# A nanobody against PTS sugar transporter subunit IIA

The nanobody covered a surface of PTS sugar transporter subunit IIA where exposed methionines and a valine formed a hydrophobic patch, with aromatic rings and acidic loop residues nearby. All complexes described here were computer models, and the binding outcomes were predicted from them, not measured.

Target: MEIPTMTTQEEVVETEVVTESAHVSFDISSVATGTLIPIEEVEDDVFSQKMMGEGFAVNPDENKEVVSPVSGVVTSVFPSLHAIGLETAEGLEVLVHMGLDTVQMKEKAFDVKVAVGETVEQGQLLAHANWDLVVSENKGTTIVVVFTNSQKTESFTLNHTGAVNLGDKVGTIKM

Starting nanobody: QVQLQESGGGLVQAGGSLRLSCAASGNIDDLPVMGWYRQAPGKEREFVAAINLGGKTVYADSVKGRFTISRDNAKNTVYLQMNSLKPEDTAVYYCASDPRRYWGQGTQVTVSS

Here is the predicted structure of the unmutated complex.
């Protein structure tokens, strides 16, 4: 009777550890330097009510760099250059939306540095943003990161709010 | 590419009702959220309502309980039922896909007192 208890607990622990390690989990990073807020605080009801999915947002400071929150492939660059779609190797679909209502700007505020089909690494530069131009056209500067297929994830956990630097780890996705 | 076509605007007396329609044409497989915005004379455009493919809805506070958004996914058409209309509802109403990639041309709604 000695072996079953030790072997069972050891195999159960190894099996549960293997099962838990088989869950795909990866970090999400900030897209900009500024102030990170929960998506519910975005001043846009479609984003804040999670109509596009789970996510977070960053109110950028003066820094113009917008970087990738994940490693993946660029799947879209919107014609007005205000939004970039990405897909991770795990199948997470991510939209990086620069500013609020910026699709309606008369002048282009964003200089996108990536192209559809390009592989990017977490923290890699996606675009330079002219926030002064966005403000001059009376648009919001909030950068919204949404996981457009988040219903297929087990969870998204936001681990930080407030002051952030671009590339800081700010949350975790479990697929 | 997608075109959005609004219809159903017009003149209505206060307390009346009006139903707006927005038909989407072209390839809309990637337009999971559709909505309505409005711009009144002398004011900035404001959000009115949105609906996603699953039927979840969001309304601006100023229209809750009076307006109902609905969606016929088979026709790729979104409706805005506007009841108990007030003069302050007077505006050009725009249909949009989110994240505001496609816009309609707008339809005028005028509510007389």
């Amino acid at each position: 009777m000695e072996i079953p208890t030790m072997t069972t607990q050891e195999e159960v622990v190894e099996t549960e550890v293997v099962t838990e390690s088989a869950h795909v989990s990866f970090d999400i990073s900030s897209v900009a330097t500024g102030t990170l807020i929960p998506i519910e605080e975005v001043e846009d009801d479609v984003f804040s009510q999670k109509m596009m999915g789970e996510g977070f947002a960053v109110n950028p400071d003066e820094n113009k760099e917008v970087v990738s929150p994940v490693s993946g492939v660029v799947t879209s660059v919107f014609p007005s250059l205000h939004a970039i779609g990405l897909e991770t190797a795990e199948g997470l679909e991510v939209l990086v939306h620069m500013g609020l209502d910026t699709v309606q700007m008369k002048e282009k505020a964003f200089d996108v540095k990536v192209a559809v089909g390009e592989t990017v690494e977490q923290g890699q530069l996606l675009a330079h943003a002219n926030w002064d131009l966005v403000v001059s056209e009376n648009k919001g500067t909030t950068i919204v990161v949404v996981f457009t297929n988040s219903q297929k994830t087990e969870s998204f956990t936001l681990n930080h709010t407030g002051a952030v630097n671009l590339g800081d780890k700010v949350g975790t996705i479990k697929m | 590419q997608v075109q959005l076509q609004e219809s159903g605007g017009g003149l209505v007396q206060a307390g009346g009702s009006l139903r707006l329609s927005c038909a989407a044409s072209g390839n809309i497989d990637d337009l999971p959220v559709m909505g309505w915005y409005r711009q009144a004379p002398g004011k900035e455009r404001e959000f009115v309502a949105a609906i996603n493919l699953g039927g979840k809805t969001v309304y601006a506070d100023s229209v809750k309980g009076r307006f109902t958004i609905s969606r016929d996914n088979a026709k790729n058409t979104v409706y805005l039922q506007m009841n108990s209309l007030k003069p302050e509802d007077t505006a050009v109403y725009y249909c949009a896909s989110d994240p505001r990639r496609y816009w309609g041309q707008g339809t005028q709604v005028t509510v007389s007192s």

Numbering is sequential along each chain and follows no antibody scheme. At the start, binder V33, N52, K56 and V58 gathered around target M51, and K56 also hydrogen-bonded to the backbone of target Q49. Binder F47 and D98 rested on target V46. In CDR3, P99 and R101 met target F78, while R100 formed salt bridges with target D44 and D101. Each mutant was built on the best design so far, and its edits were carried forward only if the prediction improved.

## CDR2 and the charged residues of CDR3

N52S + R100A sharply decreased predicted affinity. In CDR2, binder N52 had lain against target M51, which the shorter serine hardly reached. Alanine at binder position 100 touched target F78 but could not pair with D44 and D101. Binder P99 also left target H97, and binder R101 left target F78. Either edit could have caused the decline.

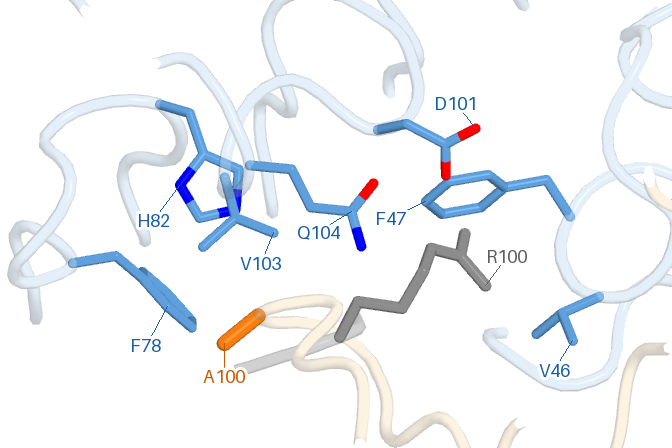
R100A, with the old side chain in gray, the new one in orange and target residues, including F78, H82 and D101, in blue. Here and below, any dashes link polar atoms that lie close in one sampled model; some don't hold up in repeat predictions, and the text doesn't count them.

P32A + G54Y left predicted affinity about the same, and neither edit was kept. Binder position 32, in CDR1, had no consistent contact with either side chain. In CDR2, tyrosine reached target Q151, packing and hydrogen-bonding where glycine had offered nothing. Meanwhile, binder R100 traded its salt bridges for contact with target F78, and binder P99 left target H97. The gains and losses may have cancelled.

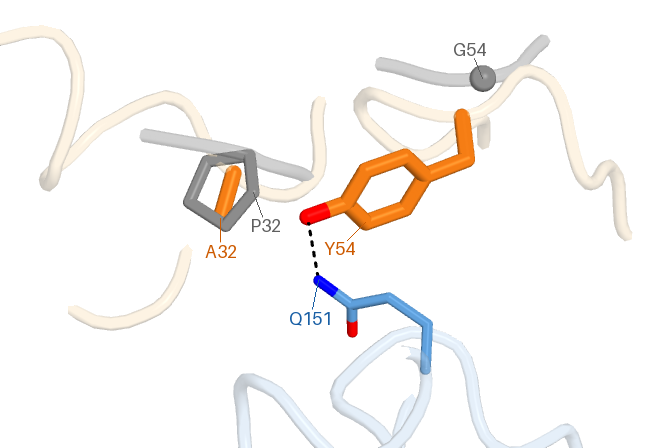
G54Y + P32A, shown with target Q151.

The predicted effect of G54Y + R100K was negative. This time the tyrosine only grazed target Q151. Lysine preserved the positive charge but did not pair with target D44 and D101, ending up at the edge of F78. Binder P99 and R101 lost their respective contacts with target H97 and F78, so there was apparently little to offset a looser CDR3.

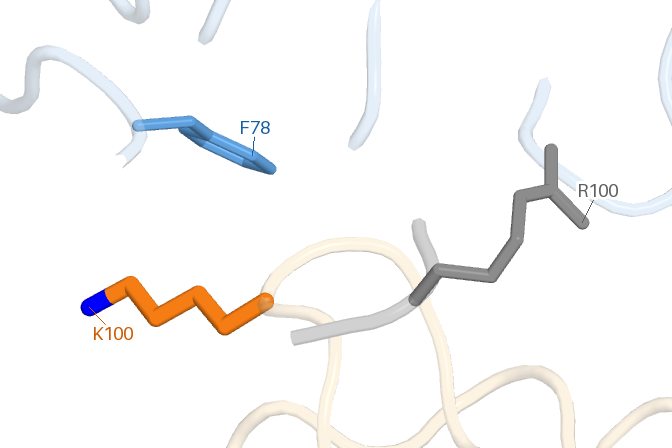
R100K near target F78, with the old binder superimposed on the new pose.

The D98L mutant was expected to be a weaker binder. Leucine at this CDR3 position lay against target V46, as aspartate had, while binder F47 in the framework lost contact with target D45. A hydrophobic side chain would normally suit a neighbouring valine, but it found no new partner here. The aspartate may have helped shape the loop.

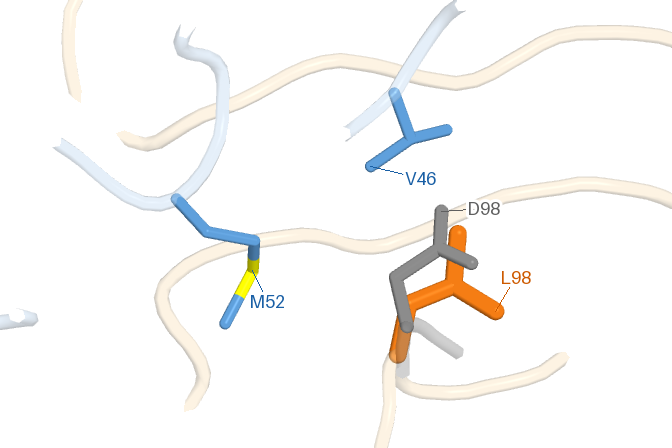
D98L beside target V46 and M52.

With N52I + R100G, predicted affinity decreased steeply. The mutant could not be placed reliably on the target, so its contacts were unknown. A branched isoleucine replaced the asparagine next to target M51, and glycine removed the charge that had paired with target D44 and D101. Glycine may also have made CDR3 more flexible.

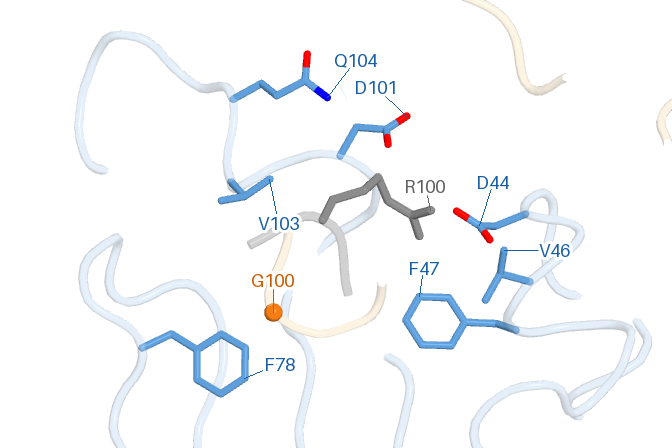
R100G overlaid on the earlier design's pose, with target residues including D44, F78 and D101.

## Around the target's methionines

V33F + N52M had a strongly negative predicted effect. Binder V33, in CDR1, had fitted against target M51 and M52, with binder N52 also on M51. The mutant had no dependable binding orientation. Both replacements were hydrophobic but larger, so crowding was a plausible, unconfirmed cause.

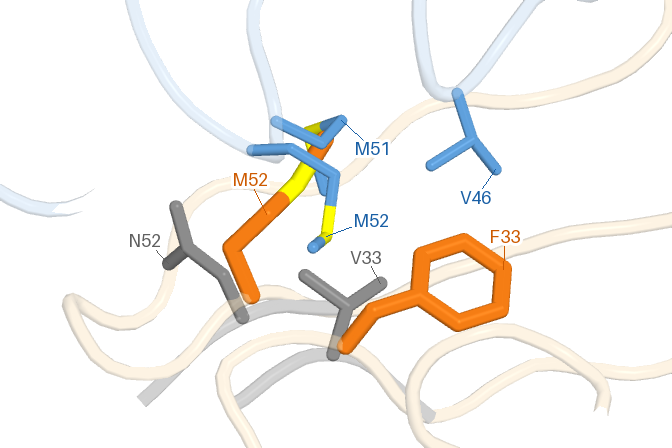
V33F + N52M placed on the earlier design's pose, beside target V46, M51 and M52.

I51L + N52G was expected to give a much weaker binder. In CDR2, I51 had only brushed target M51, whereas N52 had packed against it with a side chain that glycine lacks. The modelled complex was again too uncertain to interpret. Every mutant that replaced binder N52 fared badly, which suggested a role for the asparagine, although each carried a second edit.

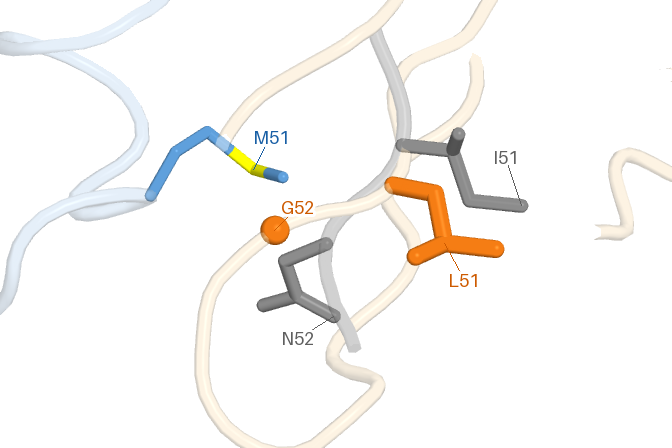
N52G + I51L next to target M51.

## The contacts with target Q151 and F78

G54Y + R101S increased predicted affinity, and this mutant became the best design so far. Binder Y54 gave CDR2 a contact with target Q151 that glycine had lacked. In CDR3, serine stayed against target F78 as arginine had, and the backbone of binder P99 gained a hydrogen bond to target H82. The smaller residue may have let the loop settle. Earlier mutants containing G54Y had brought no gain, which hinted at a contribution from R101S, but neither edit was tested alone.

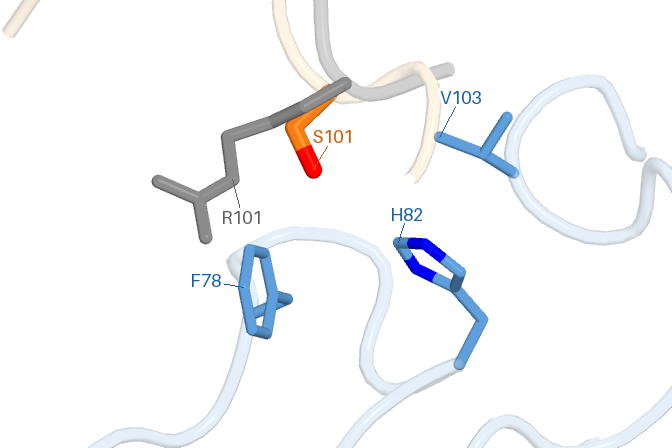
R101S among target F78, H82 and V103.

Predicted affinity decreased with I51M + Y54W. The new binder methionine skimmed target M51 just as isoleucine had, and tryptophan took the tyrosine's place on target Q151. The larger ring reached no additional partner, and the contacts did not explain the decline.

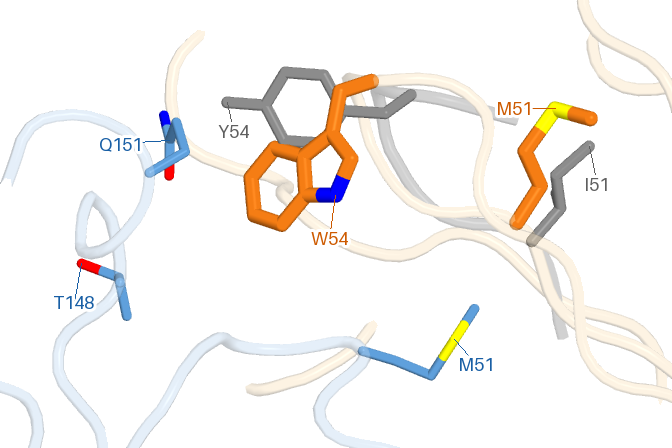
Y54W + I51M, shown with target M51, T148 and Q151.

For R100D + S101N, the predicted effect was negative. Aspartate lost the salt bridges to target D44 and D101, which would be expected to repel it, and made only a glancing contact with F78. Asparagine at binder position 101 lay on target V103 instead of F78. Binder P99 gained contact with target M52 but gave up its hydrogen bond to H82, so the changes extended beyond the reversed charge.

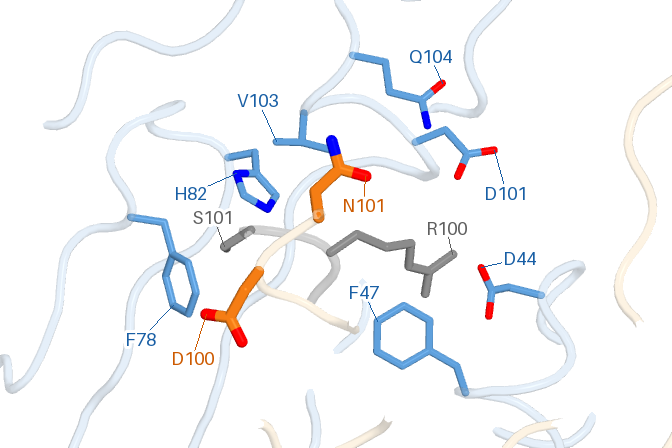
R100D + S101N, with target residues including D44, F78, D101 and V103.

## CDR1 and the rim of the hydrophobic patch

V33Y caused a large decrease in predicted affinity. Valine at this CDR1 position had been nestled among target V46, M51 and M52. Tyrosine kept V46 and M52 but lost M51. Binder F47 also parted from target D45, and binder P99 lost its hydrogen bond to target H82. As a lone edit, this supported what the V33F mutant had suggested: an aromatic ring was probably too bulky here.

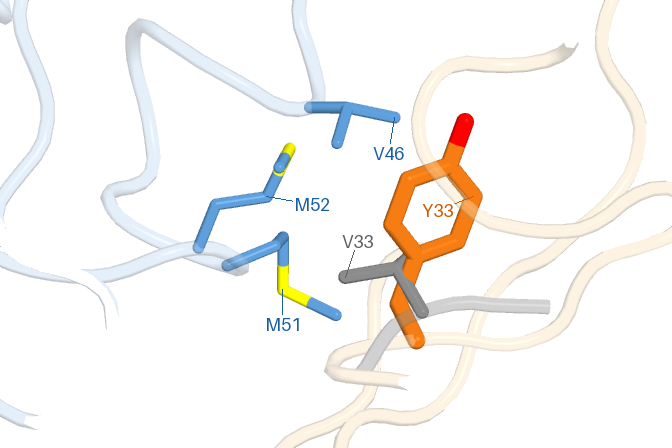
V33Y beside target V46, M51 and M52.

The V58L + R100K mutant was expected to be a stronger binder, and both edits were carried forward. In CDR2, valine had been touching target Q49 and M51, and the longer leucine reached D45 and V46 as well. Lysine retained the salt bridges with target D44 and D101, unlike in the earlier R100K mutant, so its behaviour seemed to depend on its surroundings.

Binder P99 moved from target F78 and H82 toward target V46 and F47. Binder P32 picked up target T148, while binder F47 lost target D45. Fuller coverage of the hydrophobic patch could account for the gain, though the two edits could not be separated.

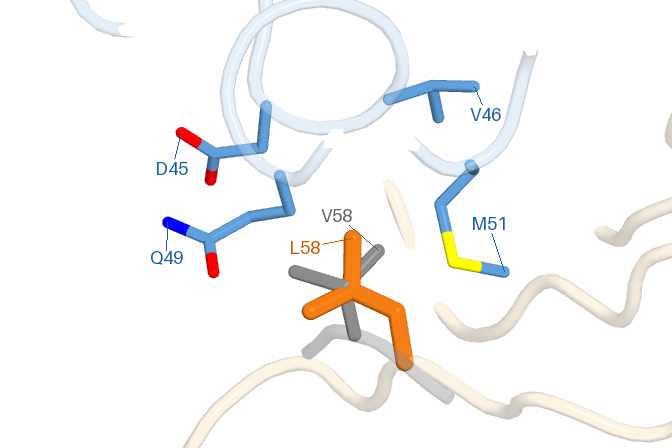
V58L with target D45, V46, Q49 and M51.

D30Y + P99E greatly decreased predicted affinity. In CDR1, tyrosine removed a negative charge close to target E93 and lay against target S76 and F78, which looked favourable in itself. In CDR3, however, glutamate exchanged the proline's contacts with target V46, F47 and M52 for hydrogen bonds to H82 and H97. The nanobody shifted, separating binder P32 from target T148, binder F47 from target V46 and binder K100 from target D44. The new contacts apparently could not replace the proline's hydrophobic fit and rigid backbone.

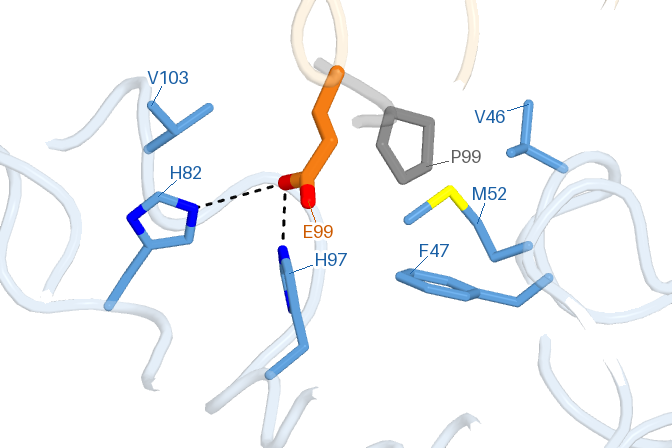
P99E among target residues including V46, F47, M52, H82 and H97.

The predicted effect of P32A alone was positive, making this the best design so far. Proline had touched target M52 and T148. Alanine kept only M52, which binder D98 now contacted too. These small changes did not clearly explain the gain, although removing proline may have let CDR1 relax. The same edit had brought no benefit when paired with G54Y in the starting design, where position 32 had no stable partner.

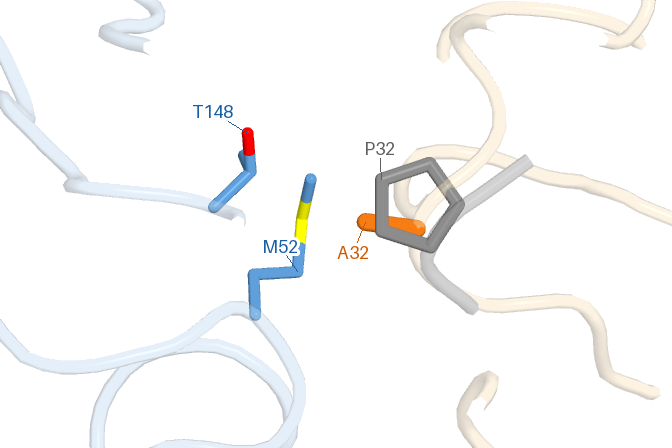
P32A near target M52 and T148.

## The end of CDR3 and the target's F78 loop

Y54H + Y102N was expected to make a far weaker binder. Binder Y54 had rested on target Q151, and binder Y102, in CDR3, on target F78 and P79. Neither replacement held a lasting contact. Aromatic rings pack well against phenylalanine and proline, and a small polar asparagine offers much less surface for this. Either lost tyrosine could have mattered.

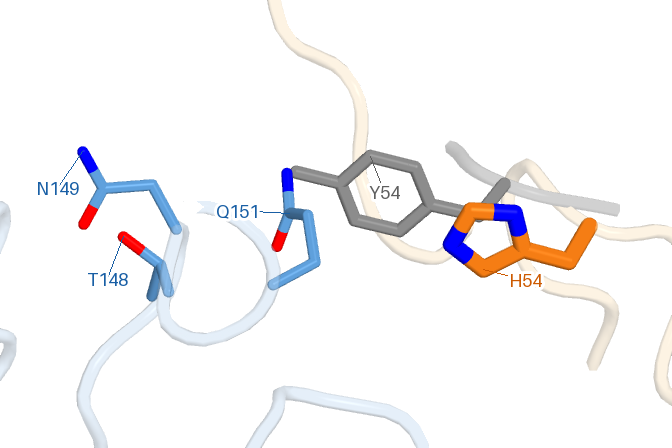
Y54H, shown with target T148, N149 and Q151.

Predicted affinity decreased markedly with I51Y + Y102T. Tyrosine at binder position 51 remained on the fringe of target M51, while threonine lost the contacts with target F78 and P79. Binder P99 also left target F47. Binder Y54 gained a hydrogen bond to target Q151, but this did not rescue the mutant. The loss of Y102, shared with the previous mutant, was a likely cause, though it was never isolated.

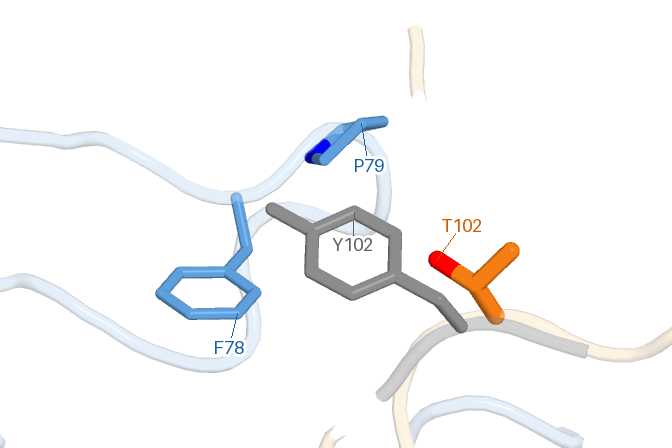
Y102T beside target F78 and P79.

D98V + S101N had a large negative predicted effect. Binder D98 had packed against target M52, whereas valine only brushed V46 and M52. Binder S101 had touched target F78 and hydrogen-bonded to H82, but asparagine again went to V103. Binder P99 slid from target V46 and F47 to F78 and L95, binder K100 also met target F78, and binder F47 left target V46. Together, the edits seemed to draw CDR3 away from the hydrophobic patch.

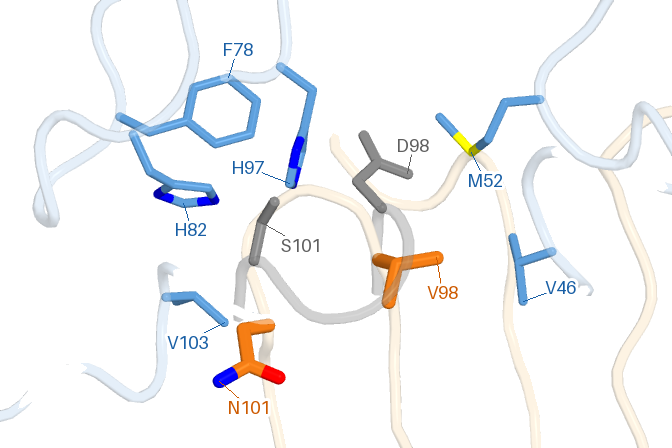
S101N + D98V, with target residues including V46, M52, F78, H82 and V103.

## The whole interface

The best design overall carried P32A + G54Y + V58L + R100K + R101S. It was expected to be a much stronger binder than the starting nanobody, and its interface was modelled with confidence.

Final nanobody: QVQLQESGGGLVQAGGSLRLSCAASGNIDDLAVMGWYRQAPGKEREFVAAINLYGKTLYADSVKGRFTISRDNAKNTVYLQMNSLKPEDTAVYYCASDPKSYWGQGTQVTVSS

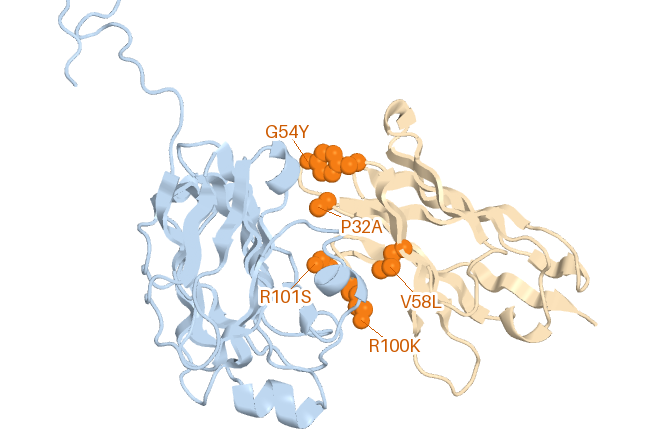
The final complex, with the target in pale blue, the binder in pale orange and the side chains that differ from the start as orange spheres.

The predictions favoured a close fit over target V46, M51 and M52, with a small alanine at binder position 32, a compact valine at 33, leucine at 58 and proline at 99. Binder N52 and K56 added hydrogen bonds to the target backbone, while binder F47 and D98 completed the packing. Around this core, the preferred binder had a positive side chain at 100 that could reach target D44 and D101, a small serine at 101 beside target F78 and H82, and tyrosines at 54 and 102, the first on target Q151 and the second on F78 and P79.

The clearest things to avoid, from single edits, were a bulky ring at binder position 33 and leucine at 98. Combined edits also argued against replacing binder I51, N52 or Y102, removing or reversing the charge at 100, and placing glutamate at 99 or asparagine at 101.